The target was a VapC family toxin from a type II toxin-antitoxin system of a Bacillota bacterium.

Target sequence: MVAVKVIDANIILRFLTNDLPEQANQAASLLQKLEEGMERAWLPDLFLTDIIWVLEGYYQQPRTQIREWITTILSLPGLEFSNKEIALTALDLYVENKIDWSDAFTASQMLAGGIKEIISFDQHFDRVKGVTRIEP

Its site was mostly helical, with W53, V54, Y58 and Y59 offering hydrophobic surface near the acidic D50 and E56. N10, R14, D19, L20 and Q23 formed a more polar flank. The binder was a nanobody, numbered sequentially along its chain rather than by an antibody scheme.

Starting design: QVQLQESGGGLVQAGGSLRLSCAASGSISRINIMGWYRQAPGKQRELLASIFDDGFTIYADSVKDRFTISRDNAKNTVYLQINSLKPEDTAVYYCNSFQIDYSSSYGTYWGQGTQVTVSS

This is the structural model for those sequences.
Amino acid sequence: MVAVKVIDANIILRFLTNDLPEQANQAASLLQKLEEGMERAWLPDLFLTDIIWVLEGYYQQPRTQIREWITTILSLPGLEFSNKEIALTALDLYVENKIDWSDAFTASQMLAGGIKEIISFDQHFDRVKGVTRIEP
Amino acid sequence: QVQLQESGGGLVQAGGSLRLSCAASGSISRINIMGWYRQAPGKQRELLASIFDDGFTIYADSVKDRFTISRDNAKNTVYLQINSLKPEDTAVYYCNSFQIDYSSSYGTYWGQGTQVTVSS
């Protein structure tokens, strides 16, 4: 069995943005190994959040493009993530309900875990069916 | 609150050099991408160079042979060495910081700018 390694957010960013083709090609080689099952890489939840925010805030990418890219990354067999289905649902909330990523991910975790109530001042949670917002 | 303080601008003859500095203070961040932009009169602000936390750098094609961005993490300061200056480099130069903090948010911050004037 191939040992699991952590993949840094910057590796994925270099691949997705192609700012420097040589580094993008190096990242692409690693991702090809993940696709083929030759490597195993764990992407922490925090690093996924960092990737999305850099793409949104620094690279000014639309949420639909971000969803497309992240969905492709999460489809790689050798890429491990805490719960890919929760992330995919969160991407849909992020795009369709227009709530920020951290709230979308939290809401997806709530739905998957059957947790229906959140204590929050952020009215954006009112946009999520199945989640009830309570102010303290 | 993040504050950016630029220095090092001024008047220089064509062919000369300047070293711009931008000291960042304020909130602790998990990710900090710093960069330099410029804006000449009547033109849009343009990216010149950025430097990521891991040392990765991006340069605009127009300046990649003459400008060098660097960073001193201990001083939380970014530098832009600008060499072989031409009159068309005359502009206000701005420091920029994109930051992700520990409170699950991000922000983009700008300095007030420093004037670089290149005489022929």

Each step edited the working design, the best so far, and was compared with it. All structures and binding effects were computed, not measured, and may be mistaken.

## Step 1: F52M

The binder's F52, in CDR2, rested against target Y58. With F52M, the target was predicted to be held more weakly, and the edit was dropped. Methionine only grazed target R14 and Y59, probably a poor substitute for a flat ring beside tyrosine.

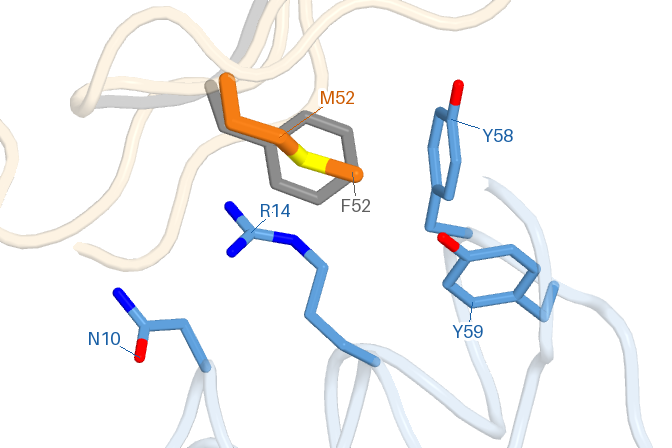
F52M near target N10, R14, Y58 and Y59, with the old side chain gray, the new one orange and target residues blue. Here and below, any dashes link polar atoms that lie close in one sampled model; the text counts only contacts that most of the models share.

## Step 2: R30K+I31H+F52W

In CDR1, R30 touched target L46 and formed a salt bridge with D50, which I31 also contacted. F52 lay on target Y58. The variant was predicted to perform far better and became the working design.

K30 had no stable contact and H31 only brushed D50, but W52 spread across target N10, R14, V54 and Y59. Binder Y102 also reached target L46 and T49. The broad indole was a plausible source of the gain, though no edit was tested alone.

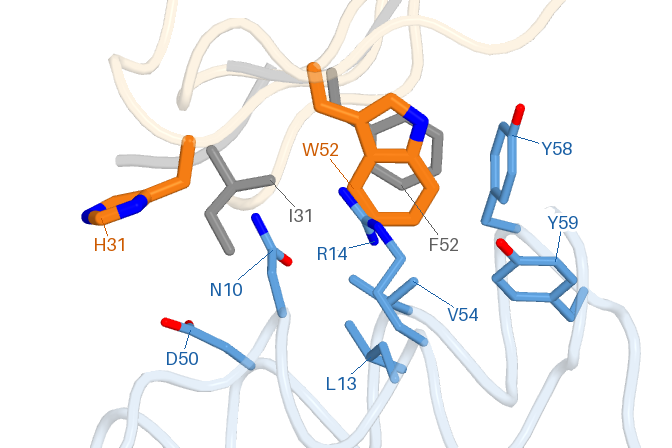
F52W and I31H with target N10, R14, D50, V54, Y58 and Y59.

## Step 3: D54Y+F98Y+I100Y

Binder D54 in CDR2 hydrogen-bonded to target N10, close to the like-charged D8. In CDR3, F98 covered target V54, G57 and Y58, and I100 met D50 and W53. Under these edits, predicted affinity fell sharply. No reliable pose emerged, so crowding by the larger tyrosines remained a guess.

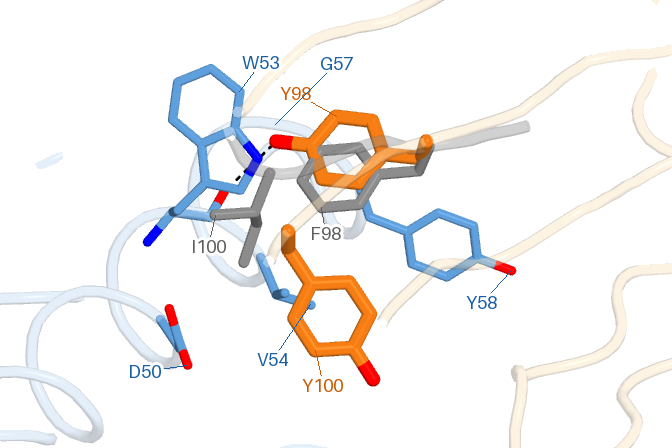
F98Y and I100Y with target D50, W53, V54, G57 and Y58.

## Step 4: H31I+W52Y+Y106R

H31 skimmed target D50, W52 lay across N10, R14, V54 and Y59, and Y106 in CDR3 lay along W53, E56 and G57, hydrogen-bonding to E56. With all three replaced, the predicted hold was much weaker. The variant could not be placed with confidence, leaving no contacts to explain the loss.

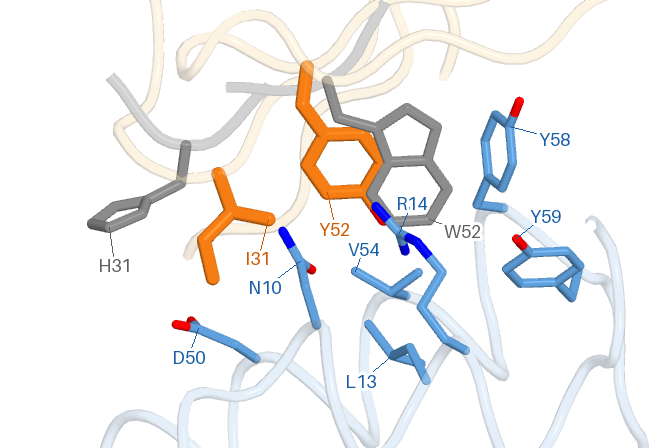
W52Y and H31I overlaid on the earlier design's pose, near target N10, R14, D50, V54 and Y59.

## Step 5: D101W

Binder D101, in CDR3, made only glancing contact with target W53. The D101W variant was predicted to perform worse than the working design. Tryptophan reached W53 no better, while binder I100 lost target D50 and H31 gained a hydrogen bond to it. The added bulk may have shifted the loop without finding a surface of its own.

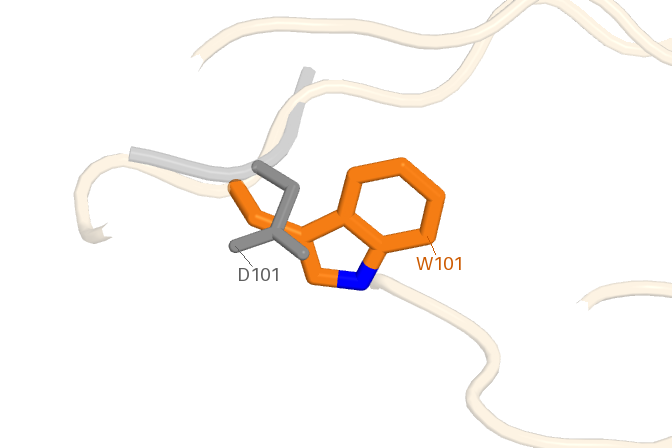
D101W, with no target residue close enough to be drawn.

## Step 6: W52Y

Binder W52 contacted target N10, R14, V54 and Y59. Under W52Y alone, predicted affinity stayed about level, and tryptophan was kept.

Tyrosine touched N10 and Y59 and hydrogen-bonded to the latter. Binder K30 and H31 gained polar bonds to target D8, while D54 lost its bond to N10. The new bonds may have offset the smaller ring, and this edit alone seemed unlikely to explain step 4.

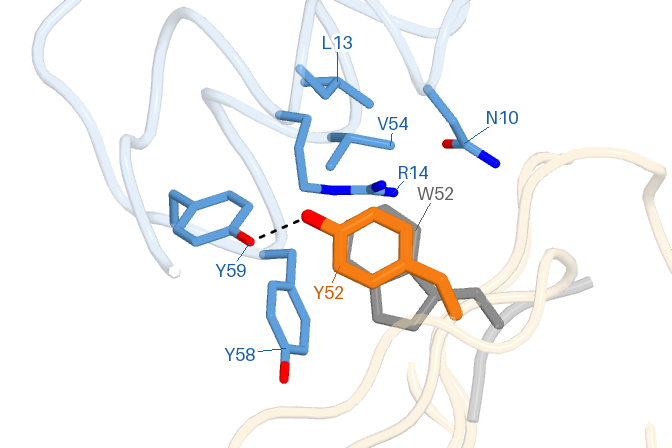
W52Y with target N10, L13, R14, V54, Y58 and Y59.

## Step 7: H31I+I33P+W52L

H31 lightly touched target D50, I33 in CDR1 leaned on Y58, and W52 spanned N10, R14, V54 and Y59. With these edits, the target was predicted to be held far more weakly, in no dependable pose. Leucine removed the aromatic ring and proline could have distorted CDR1, but their effects were not separated.

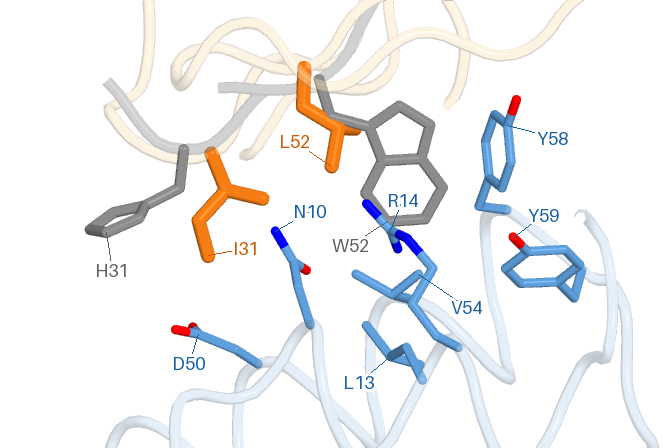
W52L and H31I overlaid on the earlier design's pose, near target N10, R14, D50, V54 and Y59.

## Step 8: W52Y+Y102W+S105G

W52 held the same contacts. In CDR3, Y102 met target L46, T49 and W53 and hydrogen-bonded to D50, while S105 touched W53. The variant was predicted to perform far worse, and its placement was uncertain. Since W52Y alone had been tolerated, suspicion fell on the CDR3 edits, which removed a hydroxyl bonded to D50 and probably loosened the loop.

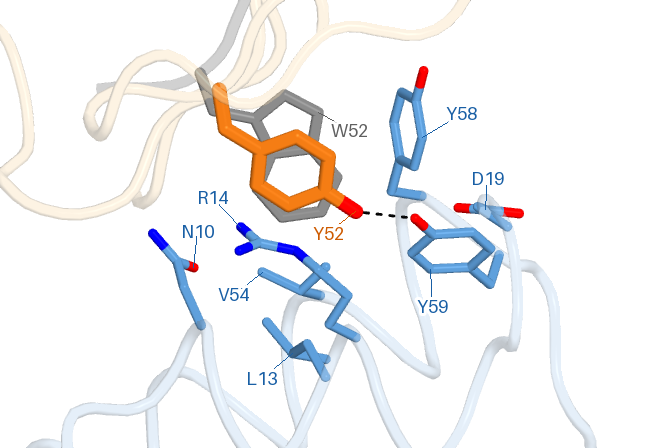
W52Y with target N10, R14, D19, V54, Y58 and Y59.

## Step 9: F56E

Binder F56, in CDR2, lay against target R14, L20 and Q23. Under F56E, predicted affinity rose, and the edit entered the working design.

Glutamate kept contact with L20 and Q23 and added a hydrogen bond to Q23. Binder I58 also reached target L20, while Y102 left T49. This partly polar flank seemed to suit a hydrogen-bond acceptor better than a phenyl ring, although no salt bridge with R14 appeared.

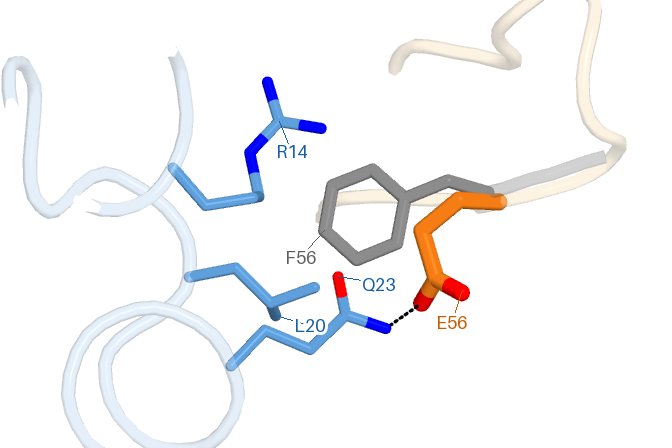
F56E with target R14, L20 and Q23.

## Step 10: D54T+E56Y+I58Q

In CDR2, D54 bonded to target N10, E56 bonded to Q23, and I58 rested on D19 and L20. With all three changed, the predicted grip was far weaker.

T54 scarcely reached N10. Y56 contacted target R14, D19 and L20, and both it and Q58 hydrogen-bonded to D19, Y56 through the target backbone. Meanwhile, binder W52 lost target R14, V54 and Y58. The new bonds apparently could not repay the lost ones and the lost aromatic packing.

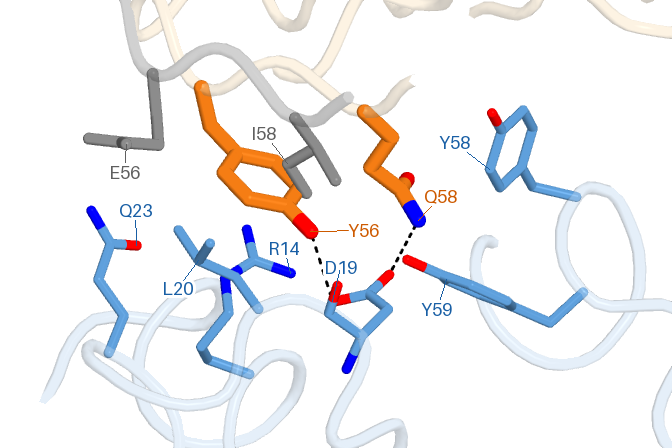
E56Y and I58Q with target R14, D19, L20, Q23, Y58 and Y59.

## Step 11: H31K

In the working design, H31 now sat against target D50 and hydrogen-bonded to it. The H31K variant was predicted to perform far worse.

Lysine did form a salt bridge with D50, but CDR3 contacts rearranged. Binder F98 and Q99 gained target W53 and I100 gained V54, while S105 lost W53 and Y106 lost target E56. The charge pair may have come at the cost of that loop's fit.

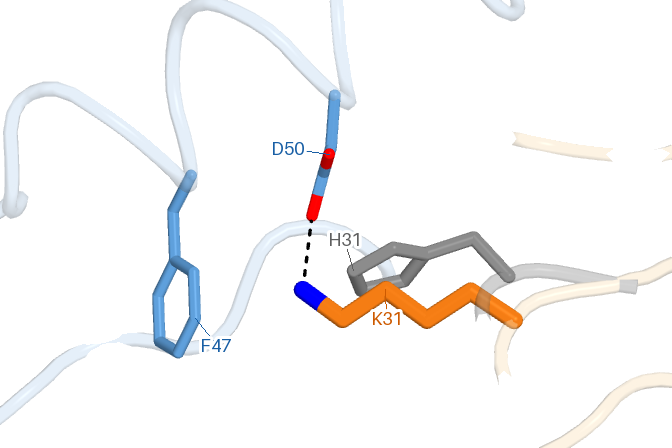
H31K with target F47 and D50.

## Step 12: Y106R

Binder Y106 lay along target W53, E56 and G57, with a hydrogen bond to E56. Under Y106R, predicted affinity dropped steeply.

Arginine touched only W53 and did not pair with target E56. Binder F98, Q99 and I100 shifted as in step 11, while Y102 lost its D50 bond and both it and S105 left W53. The tyrosine probably steadied CDR3 along this helix, and its removal could also have accounted for step 4.

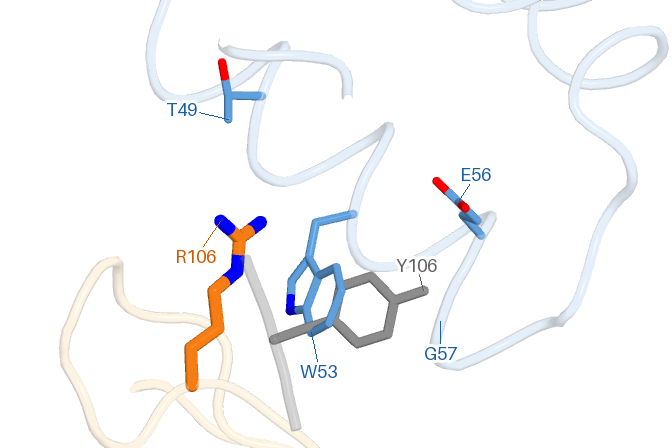
Y106R with target T49, W53, E56 and G57.

## Step 13: H31N+F98V+D101Y

H31 bonded to target D50, F98 covered V54, G57 and Y58, and D101 grazed W53. With these edits, the target was predicted to be held much more weakly, with no trustworthy pose. Valine may have left a gap where the ring had been, though either accompanying edit could have contributed.

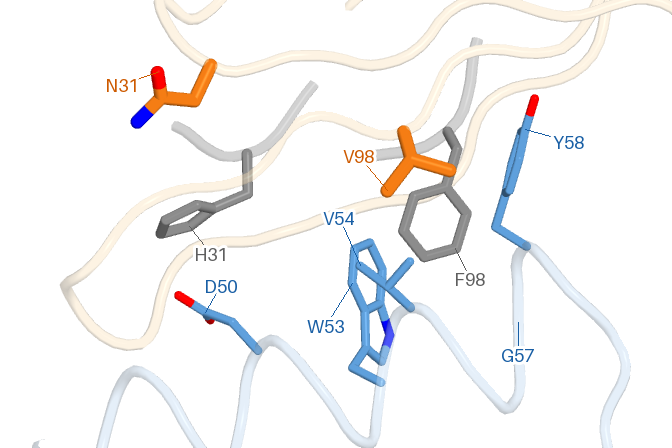
F98V and H31N with target D50, W53, V54, G57 and Y58.

## Step 14: I33W+I58Y+F98S

Binder I33 and F98 both pressed on target Y58, F98 also met V54 and G57, and binder I58 touched D19 and L20. The variant was predicted to perform far worse and had no settled placement. Two enlarged side chains and a small polar replacement for F98 plausibly spoiled the fit, but no single cause could be assigned.

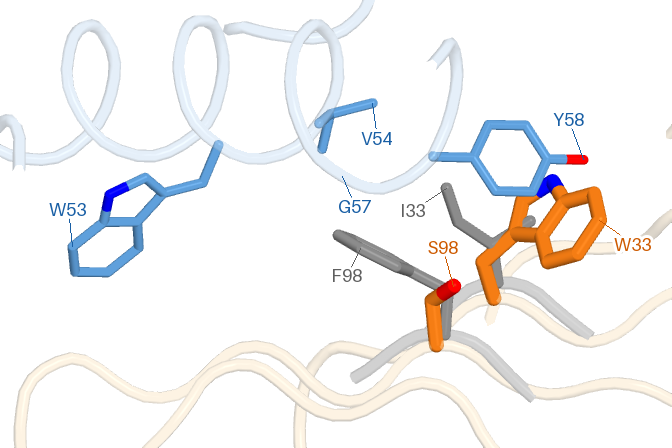
F98S and I33W overlaid on the earlier design's pose, near target W53, V54, G57 and Y58.

## Step 15: W52Y+I58K+I100N

W52 contacted target N10, R14, V54, Y58 and Y59, I58 met D19 and L20, and I100 met D50 and W53. Under these edits, predicted affinity fell a long way, and no convincing pose was found. Given step 6, the polar replacements for the two isoleucines were the likelier cause.

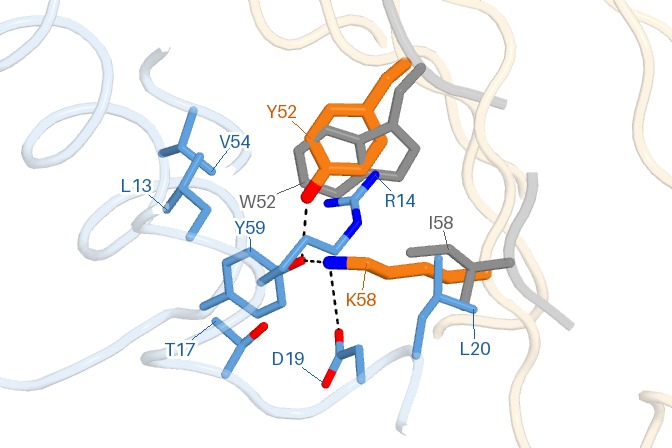
W52Y and I58K with target L13, R14, T17, D19, L20, V54 and Y59.

## The resulting design

The best design was that of step 9, carrying R30K+I31H+F52W+F56E. It was predicted to bind far better than the start, with a confidently modelled interface.

Final design: QVQLQESGGGLVQAGGSLRLSCAASGSISKHNIMGWYRQAPGKQRELLASIWDDGETIYADSVKDRFTISRDNAKNTVYLQINSLKPEDTAVYYCNSFQIDYSSSYGTYWGQGTQVTVSS

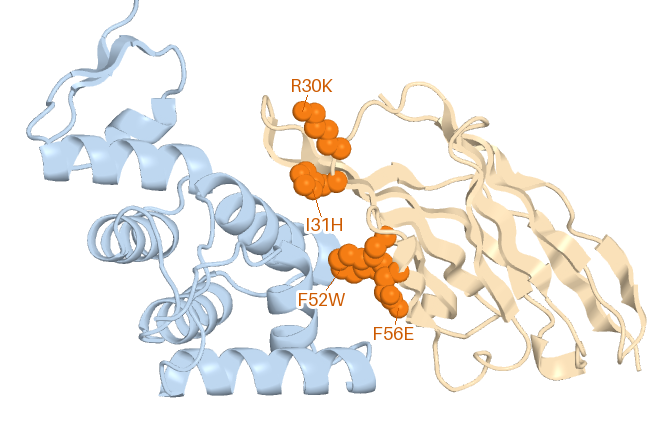
The whole final complex, with the target pale blue, the binder pale orange and side chains differing from the start as orange spheres.

## What the target wanted

The predictions favored an aromatic residue at binder position 52, facing target N10 and Y59, with tryptophan and tyrosine about equal. They preferred glutamate to phenylalanine at 56, bonding to target Q23, histidine to lysine at 31, beside target D50, and tyrosine to arginine at 106, along target W53 to G57.

Binder I33, I58, F98 and I100 supplied hydrophobic packing, while D54, Y102 and S105 added polar side chains at target N10, D50 and W53. These were changed only in combinations, all unfavorable, so the case for keeping each was weaker.

The predictions argued against removing the ring at 52, adding bulk at 101, or placing long cationic side chains at 31 or 106 simply because target acids lay nearby.